Interviewer: What chemical problem does this site pose?

Designer: It mixes oily side chains, exposed strand backbone and charged loops, so a binder has to cover nonpolar surface without leaving polar groups buried and unpaired. The target is NADH dehydrogenase [ubiquinone] 1 alpha subcomplex assembly factor 3 from Chlamydomonadales, possibly just one domain of it. Every structure and binding effect here is a computed prediction, presumably a reasonable guess, but never a measurement.

Interviewer: The target sequence is: MSKMSGYYAGGFYINNVQVPGSVLVSHDMYFMWRPRRISEVTPDSLMLLEVLKPAPEVLVLGTGATPQKLPPAVREYLQRLGMRVEVLDSRNATGYFNVLNDEGRAVVGALLVADPEARMPENLPDAQEPLWDRAPLMQRSGTI

The starting design, a 64-residue minibinder, is: MLEKNKRILKAKIKKTGDPRLARQMEEYLKVAEELDAKGTEKSKEAAIEVLEDTLYKIQNGALN

The predicted pose of the binder on its target:
């Protein structure tokens, strides 16, 4: 079971594991998530909702350090998927995700990092020059 | 790229001695395969991201 156990400026703690950046979390899995700010949250960025099992009923959107409005395109997308959405700042979103997940609801948390400018850890495993050309997934940095 | 990363993850699954970790890796592989099966450019890009992130998590001891 995924438990949001903390957060910090550059990421989150999930089951006490430090995960840098934004995260998308289901009841038993987590994914590193590309958006760092609300303007980057698009239907494409949420495509995991279409393949996760069990089919999610609720999205908890964490908007980062402060509450932000849900983009209209994302609201329409979630309506087409038949999903409810709760929009909170990321701190409150972690708590709400845990409550719903502990109740056995089919919840997904899509949680923006608090500091969009926080550095990501450097390398992927077995990194090679072609992998470095995919910087949009991971930012190269010397810090978390 | 997609097929390369699938092969790498499958090899790691076979080599891991921890059945719980292997099952976790298999669940991430399934998600990537379902994204790939959707057949669009966007879904294949998402599948690549899942595989790369899973390999990163394995390397850093961060898989669930």
């Amino acid at each position: 079971m995924s438990k949001m156990s903390g957060y910090y400026a550059g990421g989150f703690y999930i089951n006490n594991v430090q995960v840098p950046g934004s995260v998308l979390v289901s009841h038993d899995m987590y994914f590193m998530w590309r958006p760092r700010r609300i303007s980057e949250v698009t239907p494409d960025s949420l495509m995991l909702l279409e393949v996760l099992k069990p089919a999610p009923e609720v999205l908890v959107l964490g908007t980062g350090a402060t509450p932000q409005k849900l983009p209209p395109a994302v609201r329409e997308y979630l309506q087409r998927l038949g999903m409810r959405v709760e929009v909170l700042d990321s701190r409150n979103a972690t708590g709400y995700f845990n409550v719903l997940n502990d109740e056995g609801r089919a919840v997904v948390g899509a949680l923006l990092v608090a500091d969009p400018e926080a550095r990501m850890p450097e390398n992927l495993p077995d990194a090679q020059e072609p992998l470095w050309d995919r910087a949009p997934l991971m930012q190269r940095s010397g810090t978390i | 790229m997609l097929e390369k990363n699938k092969r790498i993850l499958k090899a790691k699954i076979k080599k891991t001695g921890d059945p719980r970790l292997a099952r976790q890796m298999e669940e991430y592989l399934k998600v990537a395969e379902e994204l790939d099966a959707k057949g669009t450019e966007k879904s294949k890009e998402a599948a690549i991201e899942v595989l790369e992130d899973t390999l990163y998590k394995i390397q850093n001891g961060a898989l669930n």

Each variant is built on the running best and compared with it. What happens with E27Q in the binder's second helix and I58V in its third?

Designer: The pair is predicted to boost binding and becomes the running best. Binder Q27 still rests against target M29 and adds a hydrogen bond to target D28. An amide can donate to that carboxylate, whereas glutamate would tend to repel it. V58 only grazes target W132, where I58 had no lasting contact. Q27 offers the likelier explanation, but the swaps arrive together.

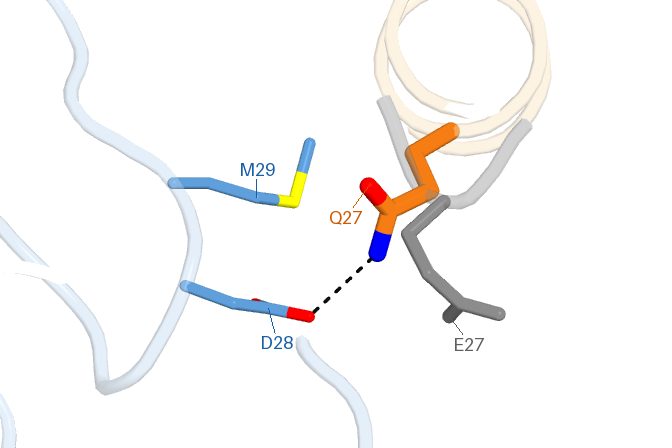
E27Q beside target D28 and M29, with the old side chain gray, the new one orange and target residues blue. These views use one predicted model apiece and draw its polar contacts as dashes; the description keeps to bonds found in a majority of the models.

Interviewer: What about V31I in the second helix with K42F in the third?

Designer: The calculation strongly disfavors them, so neither is kept. Binder V31 lies against target M29 and F31, and isoleucine also reaches target V51 and L52. Binder residue 42 stays against target D44, but a phenyl ring is a poorer partner for an acid than lysine is. Crowding at 31 or the lost charge at 42 could be responsible.

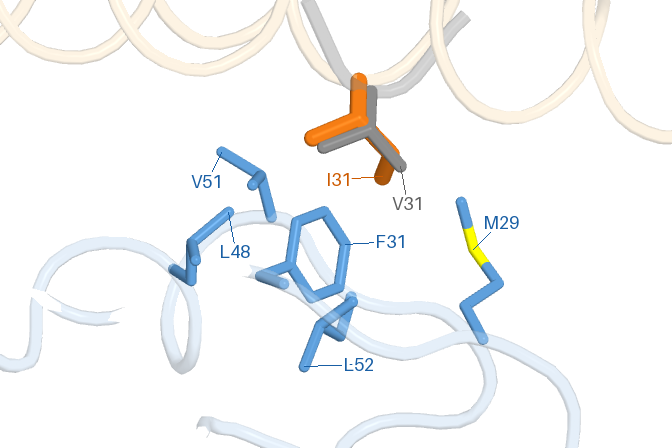
V31I among target M29, F31, L48, V51 and L52.

Interviewer: And D53S with V58I, both in the third helix?

Designer: They are predicted to diminish binding and are dropped. Binder D53 touches target M32 and forms a salt bridge with target R34. Serine keeps the M32 contact and hydrogen-bonds to its backbone, but gives up the bridge, while I58 loses the faint touch on target W132. The binder also shifts, and its E49 pairs with R34, so no single cause stands out.

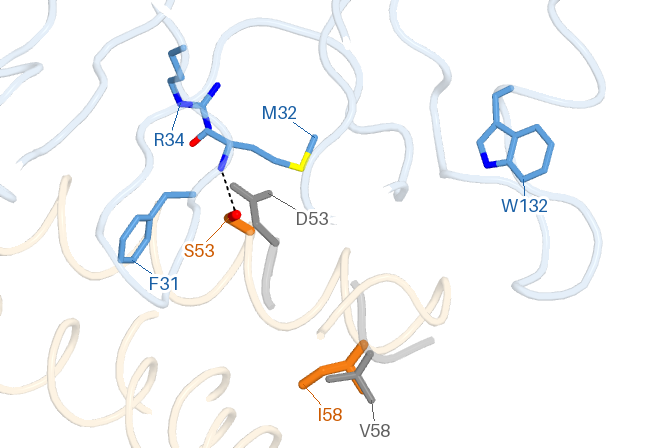
D53S and V58I with target F31, M32, R34 and W132.

Interviewer: How does L35I in the second helix fare with A62L in the tail loop?

Designer: This variant is predicted to be damaging, and the running best stands. Binder residue 35 keeps target V51 but trades target M47 for L48. L62 retains alanine's backbone hydrogen bond to target Y30 and adds contact with target V17. That looks useful, so I suspect the branched isoleucine fits its helical site less well, though the pair cannot prove it.

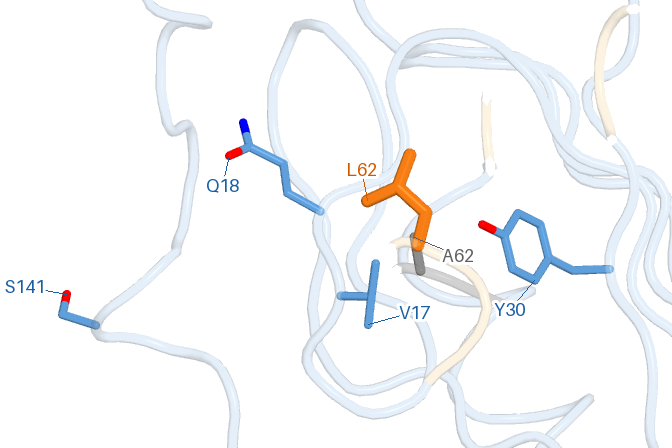
A62L near target V17, Q18 and Y30.

Interviewer: What does A62M do by itself?

Designer: It is predicted to be advantageous and joins the running best. Methionine preserves the backbone bond to target Y30 and stretches across target V17 and V19, strand residues that alanine does not reach. Binder K57 also gains contact with target M32. A long, flexible, nonpolar side chain seems to suit this patch, and here the credit belongs to one swap.

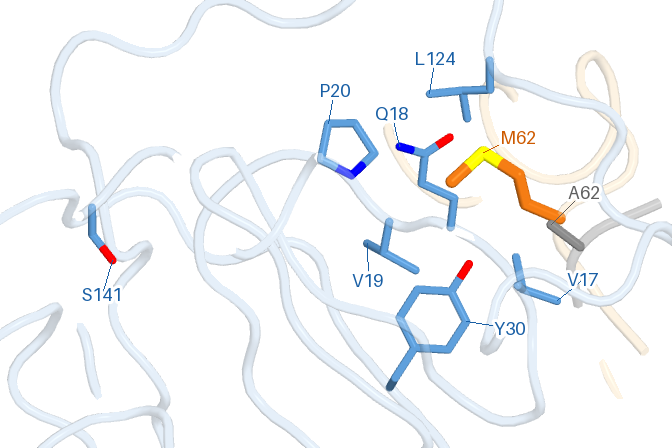
A62M with target V17, Q18, V19, P20 and Y30.

Interviewer: What of E49N in the third helix and N64G at the binder's end?

Designer: They are predicted to be tolerated, with no gain, and are not carried forward. Binder N49 keeps glutamate's contact with target R34, touches target I144 and hydrogen-bonds to the backbone of target T143 and I144. Glycine loses N64's light brush with target N15 and V17. Elsewhere, binder E52 and D53 pair with target R140, and binder Q59 meets target E129. Exposed polar contacts compete with water, which may explain why they add so little.

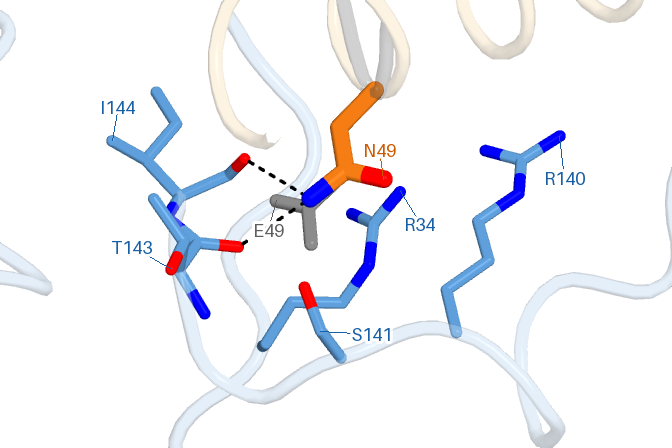
E49N near target R34, R140, T143 and I144, with the old binder laid onto the new pose.

Interviewer: Suppose Q27E and M62A restore those starting residues?

Designer: Predicted binding is sharply diminished, so Q27 and M62 stay. Binder residue 27 loses its hydrogen bond to target D28, residue 62 lets go of target V17 and V19, and binder K57 leaves target M32. Only V58 now differs from the start, so it evidently cannot sustain the earlier gains alone.

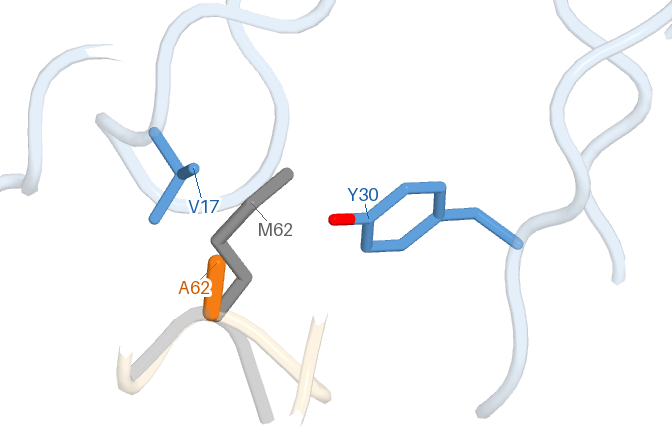
M62A beside target V17 and Y30, with the old binder laid onto the new pose.

Interviewer: What about E33D in the second helix?

Designer: The calculation is indifferent, and E33 remains. Neither acid has a lasting contact with the target, so shortening the side chain while keeping its charge leaves the interface much as it was.

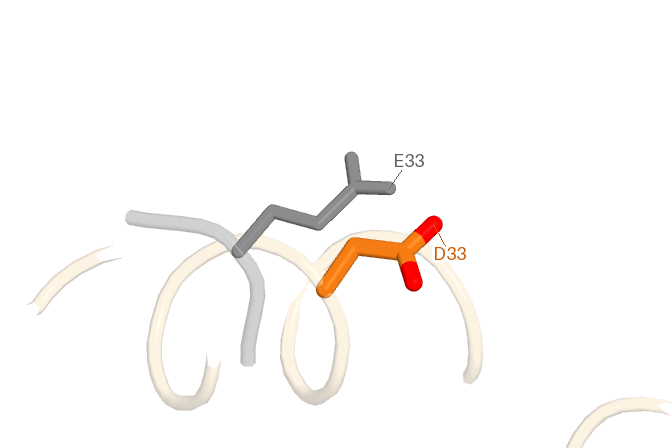
E33D, with no target residue close enough to be drawn.

Interviewer: And V31I paired with M62S?

Designer: That combination is disfavored by the calculation and set aside. Binder I31 again extends to target V51 and L52. S62 keeps the backbone bond to target Y30 but abandons target V17 and V19, and the binder shifts. Losing methionine could account for the decline, so isoleucine remains under suspicion without having been tested alone.

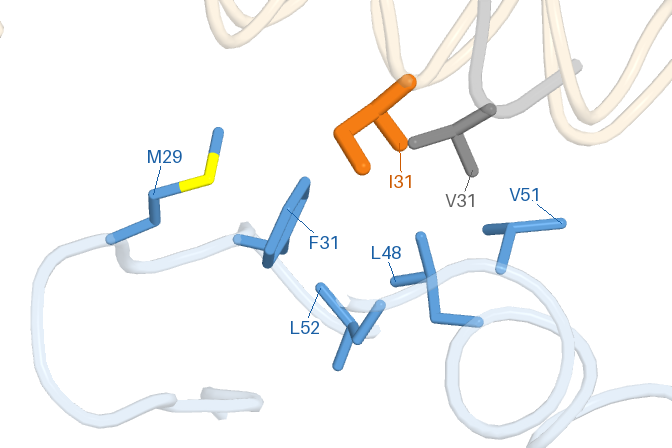
V31I with target M29, F31, L48, V51 and L52.

Interviewer: How about V50I in the third helix?

Designer: It is predicted to be tolerated but no better, so valine stays. Isoleucine holds valine's contact with target F31 and reaches target L48, while binder N64 settles against target V17. There appears to be room for an extra carbon, with little reward for filling it.

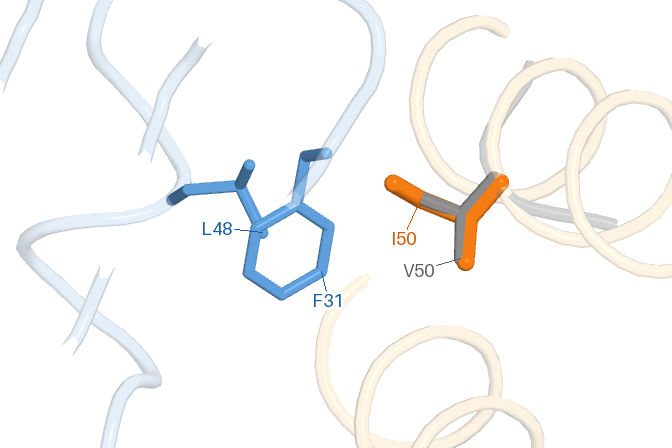
V50I beside target F31 and L48.

Interviewer: What does E34D do in the second helix?

Designer: Predicted binding is about the same, and the swap is not adopted. The shorter acid still touches target V51 but loses binder E34's salt bridge to target K53. That bridge therefore seems dispensable, as ion pairs at a solvent-exposed edge often are.

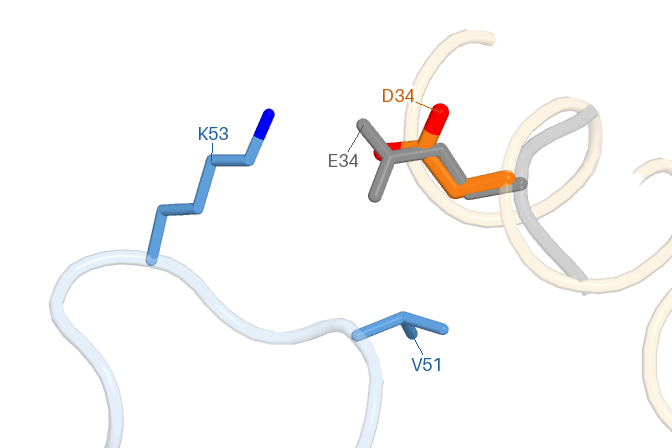
E34D near target V51 and K53.

Interviewer: What about N5Y in the first helix with Q24K in the second?

Designer: The calculation favors them, and both enter the running best. Neither original residue holds a steady contact. Now binder Y5 hydrogen-bonds to the backbone of target D133, and binder K24 to that of target D28. The pose shifts too, bringing binder K38, A46 and E49 against target V51, I144 and G142, respectively. Longer side chains may be anchoring the rim, but I cannot separate the two swaps from each other or from the repositioning.

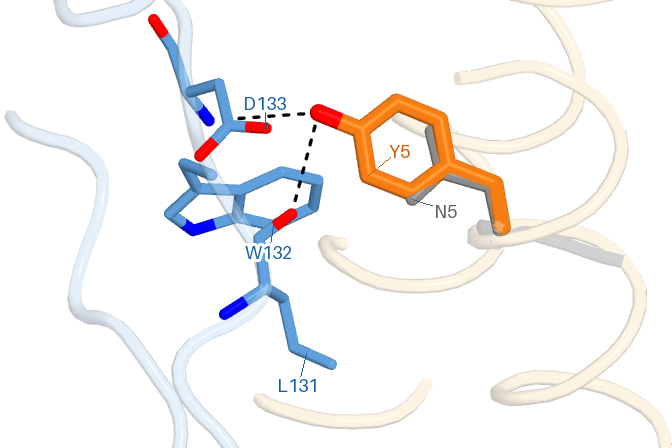
N5Y near target L131, W132 and D133, with the old binder laid onto the new pose.

Interviewer: And K57Y in the third helix?

Designer: It comes out neutral in the prediction, so K57 is retained. Binder K57 lies along target Y30 and M32 and hydrogen-bonds to the Y30 backbone. Tyrosine covers both, adds target V19 and bonds to the M32 backbone instead, while binder N64 engages target N15 and V17. It looks like an even exchange, suggesting that the positive charge is not essential.

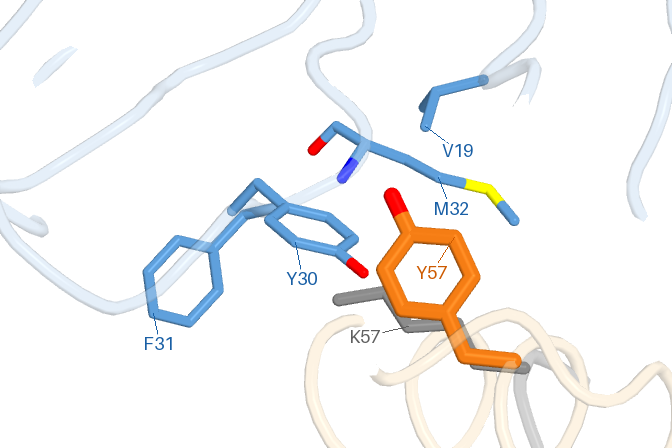
K57Y with target V19, Y30, F31 and M32.

Interviewer: What happens with Y28L in the second helix alongside K57V?

Designer: They are predicted to be severely damaging and are discarded. Binder Y28 spans target M29, Y30 and F31, and hydrogen-bonds to the Y30 backbone. Leucine keeps only M29 and F31. V57 also loses its bond to that backbone and scarcely reaches target Y30 and M32. The binder shifts and sheds its recently gained contacts with target V51, G142 and I144. Loosening the grip on this strand from both helices at once is the probable cause.

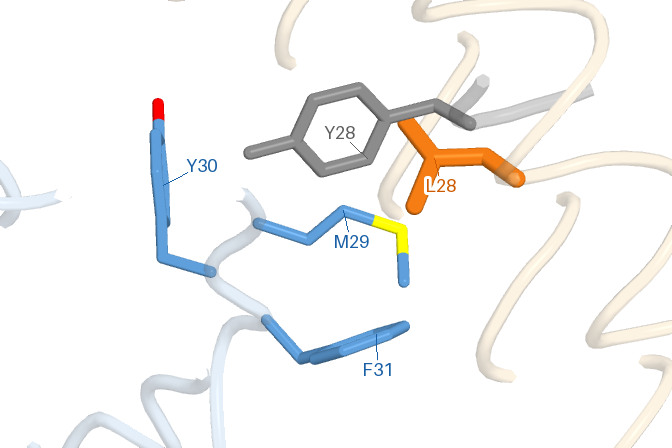
Y28L against target M29, Y30 and F31.

Interviewer: How do K42F and V50D fare in the third helix?

Designer: A large loss of binding is predicted, so the running best is unchanged. Binder residue 42 moves from target T143 to target P43, M47 and Y77. D50 leaves target F31 for target M32 and W33, and hydrogen-bonds to the backbone of target R34. In the shifted pose, binder Y28 loses its packing against target Y30, and binder L35 leaves target V51. A charge beside F31 would be costly to bury, but K42F has now appeared in two strongly disfavored variants, so either swap may contribute.

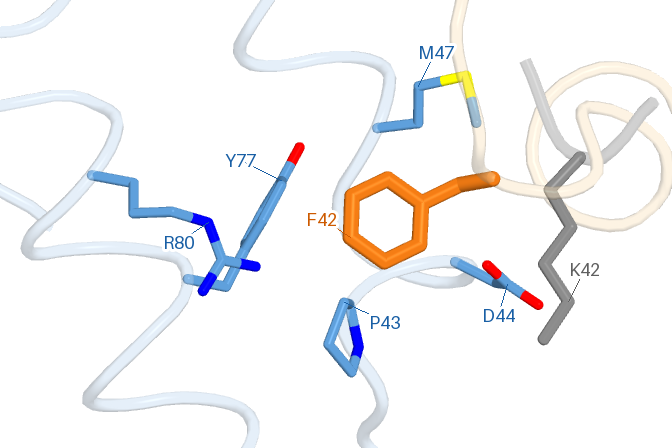
K42F near target P43, D44, M47 and Y77, with the old binder laid onto the new pose.

Interviewer: What about D53L with K57L?

Designer: Together they are predicted to be tolerated, without improvement, and neither is kept. Binder L53 gives up salt bridges to target R34 and R140 but lies against target M32 and R34. L57 loses the backbone bond yet still covers target Y30 and M32. Binder E52 takes over pairing with R34, and several peripheral contacts come and go. Nonpolar coverage may be compensating, which warns against blaming the D53S variant's decline on charge alone.

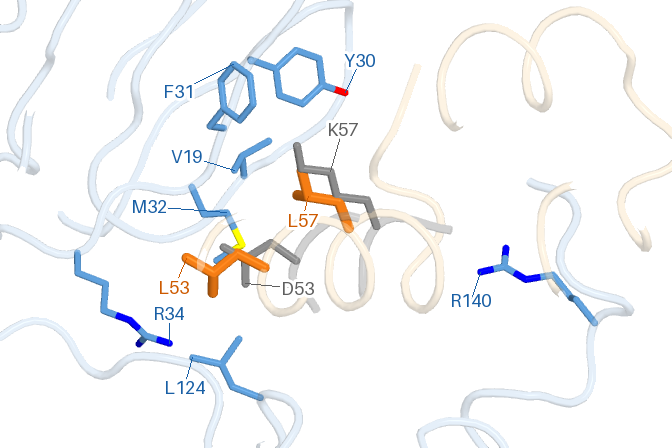
D53L and K57L with target Y30, F31, M32, R34 and R140.

Interviewer: And K24R with V58I?

Designer: The calculation finds no real difference, so K24 and V58 stay. Arginine loses binder K24's hydrogen bond to the backbone of target D28, and neither residue at 58 keeps a contact in this pose. That bond seems optional, and position 58 appears to matter little.

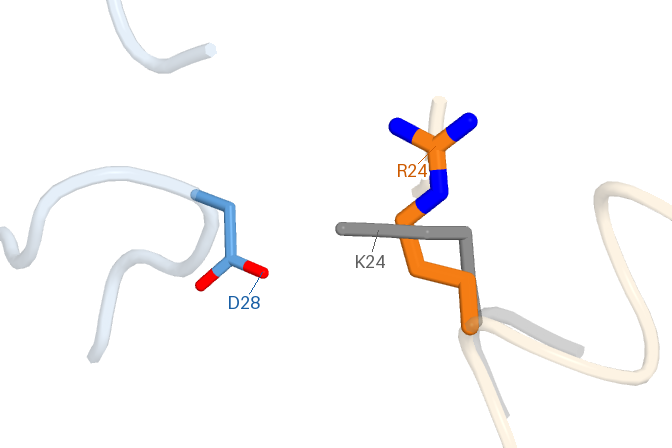
K24R near target D28.

Interviewer: Which design is best overall?

Designer: The one carrying N5Y, Q24K, E27Q, I58V and A62M. It is strongly favored over the start by the calculation, and its interface is predicted with confidence.

Its sequence is: MLEKYKRILKAKIKKTGDPRLARKMEQYLKVAEELDAKGTEKSKEAAIEVLEDTLYKVQNGMLN

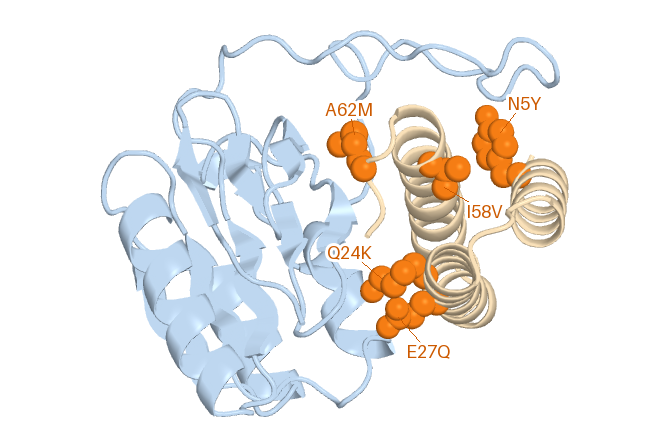
The whole final complex, with the target pale blue, the binder pale orange and side chains that differ from the start as orange spheres.

Interviewer: So what does this target want from a binder?

Designer: The predictions favor a firm hold on target residues M29 to M32. On the binder, that means tyrosine at 28 for coverage and a backbone hydrogen bond, compact nonpolar residues at 31 and 50 against target F31, and enough reach at 57 to cover target Y30 and M32. Leucine at 35 covers target M47 and V51. Methionine at 62, across target V17 and V19, is the best-supported single swap. At the rim, the predictions favor a neutral amide at 27 beside target D28, and Y5 with K24 as a pair.

The combinations disfavored by the calculation suggest avoiding a charge at 50, phenylalanine at 42, isoleucine at 31 or 35, serine at 53, a small residue at 62, and shortening 28 and 57 together, although paired swaps leave individual blame uncertain. Extra peripheral contacts alone often bring no predicted gain, so the nonpolar core and its backbone hydrogen bonds come first.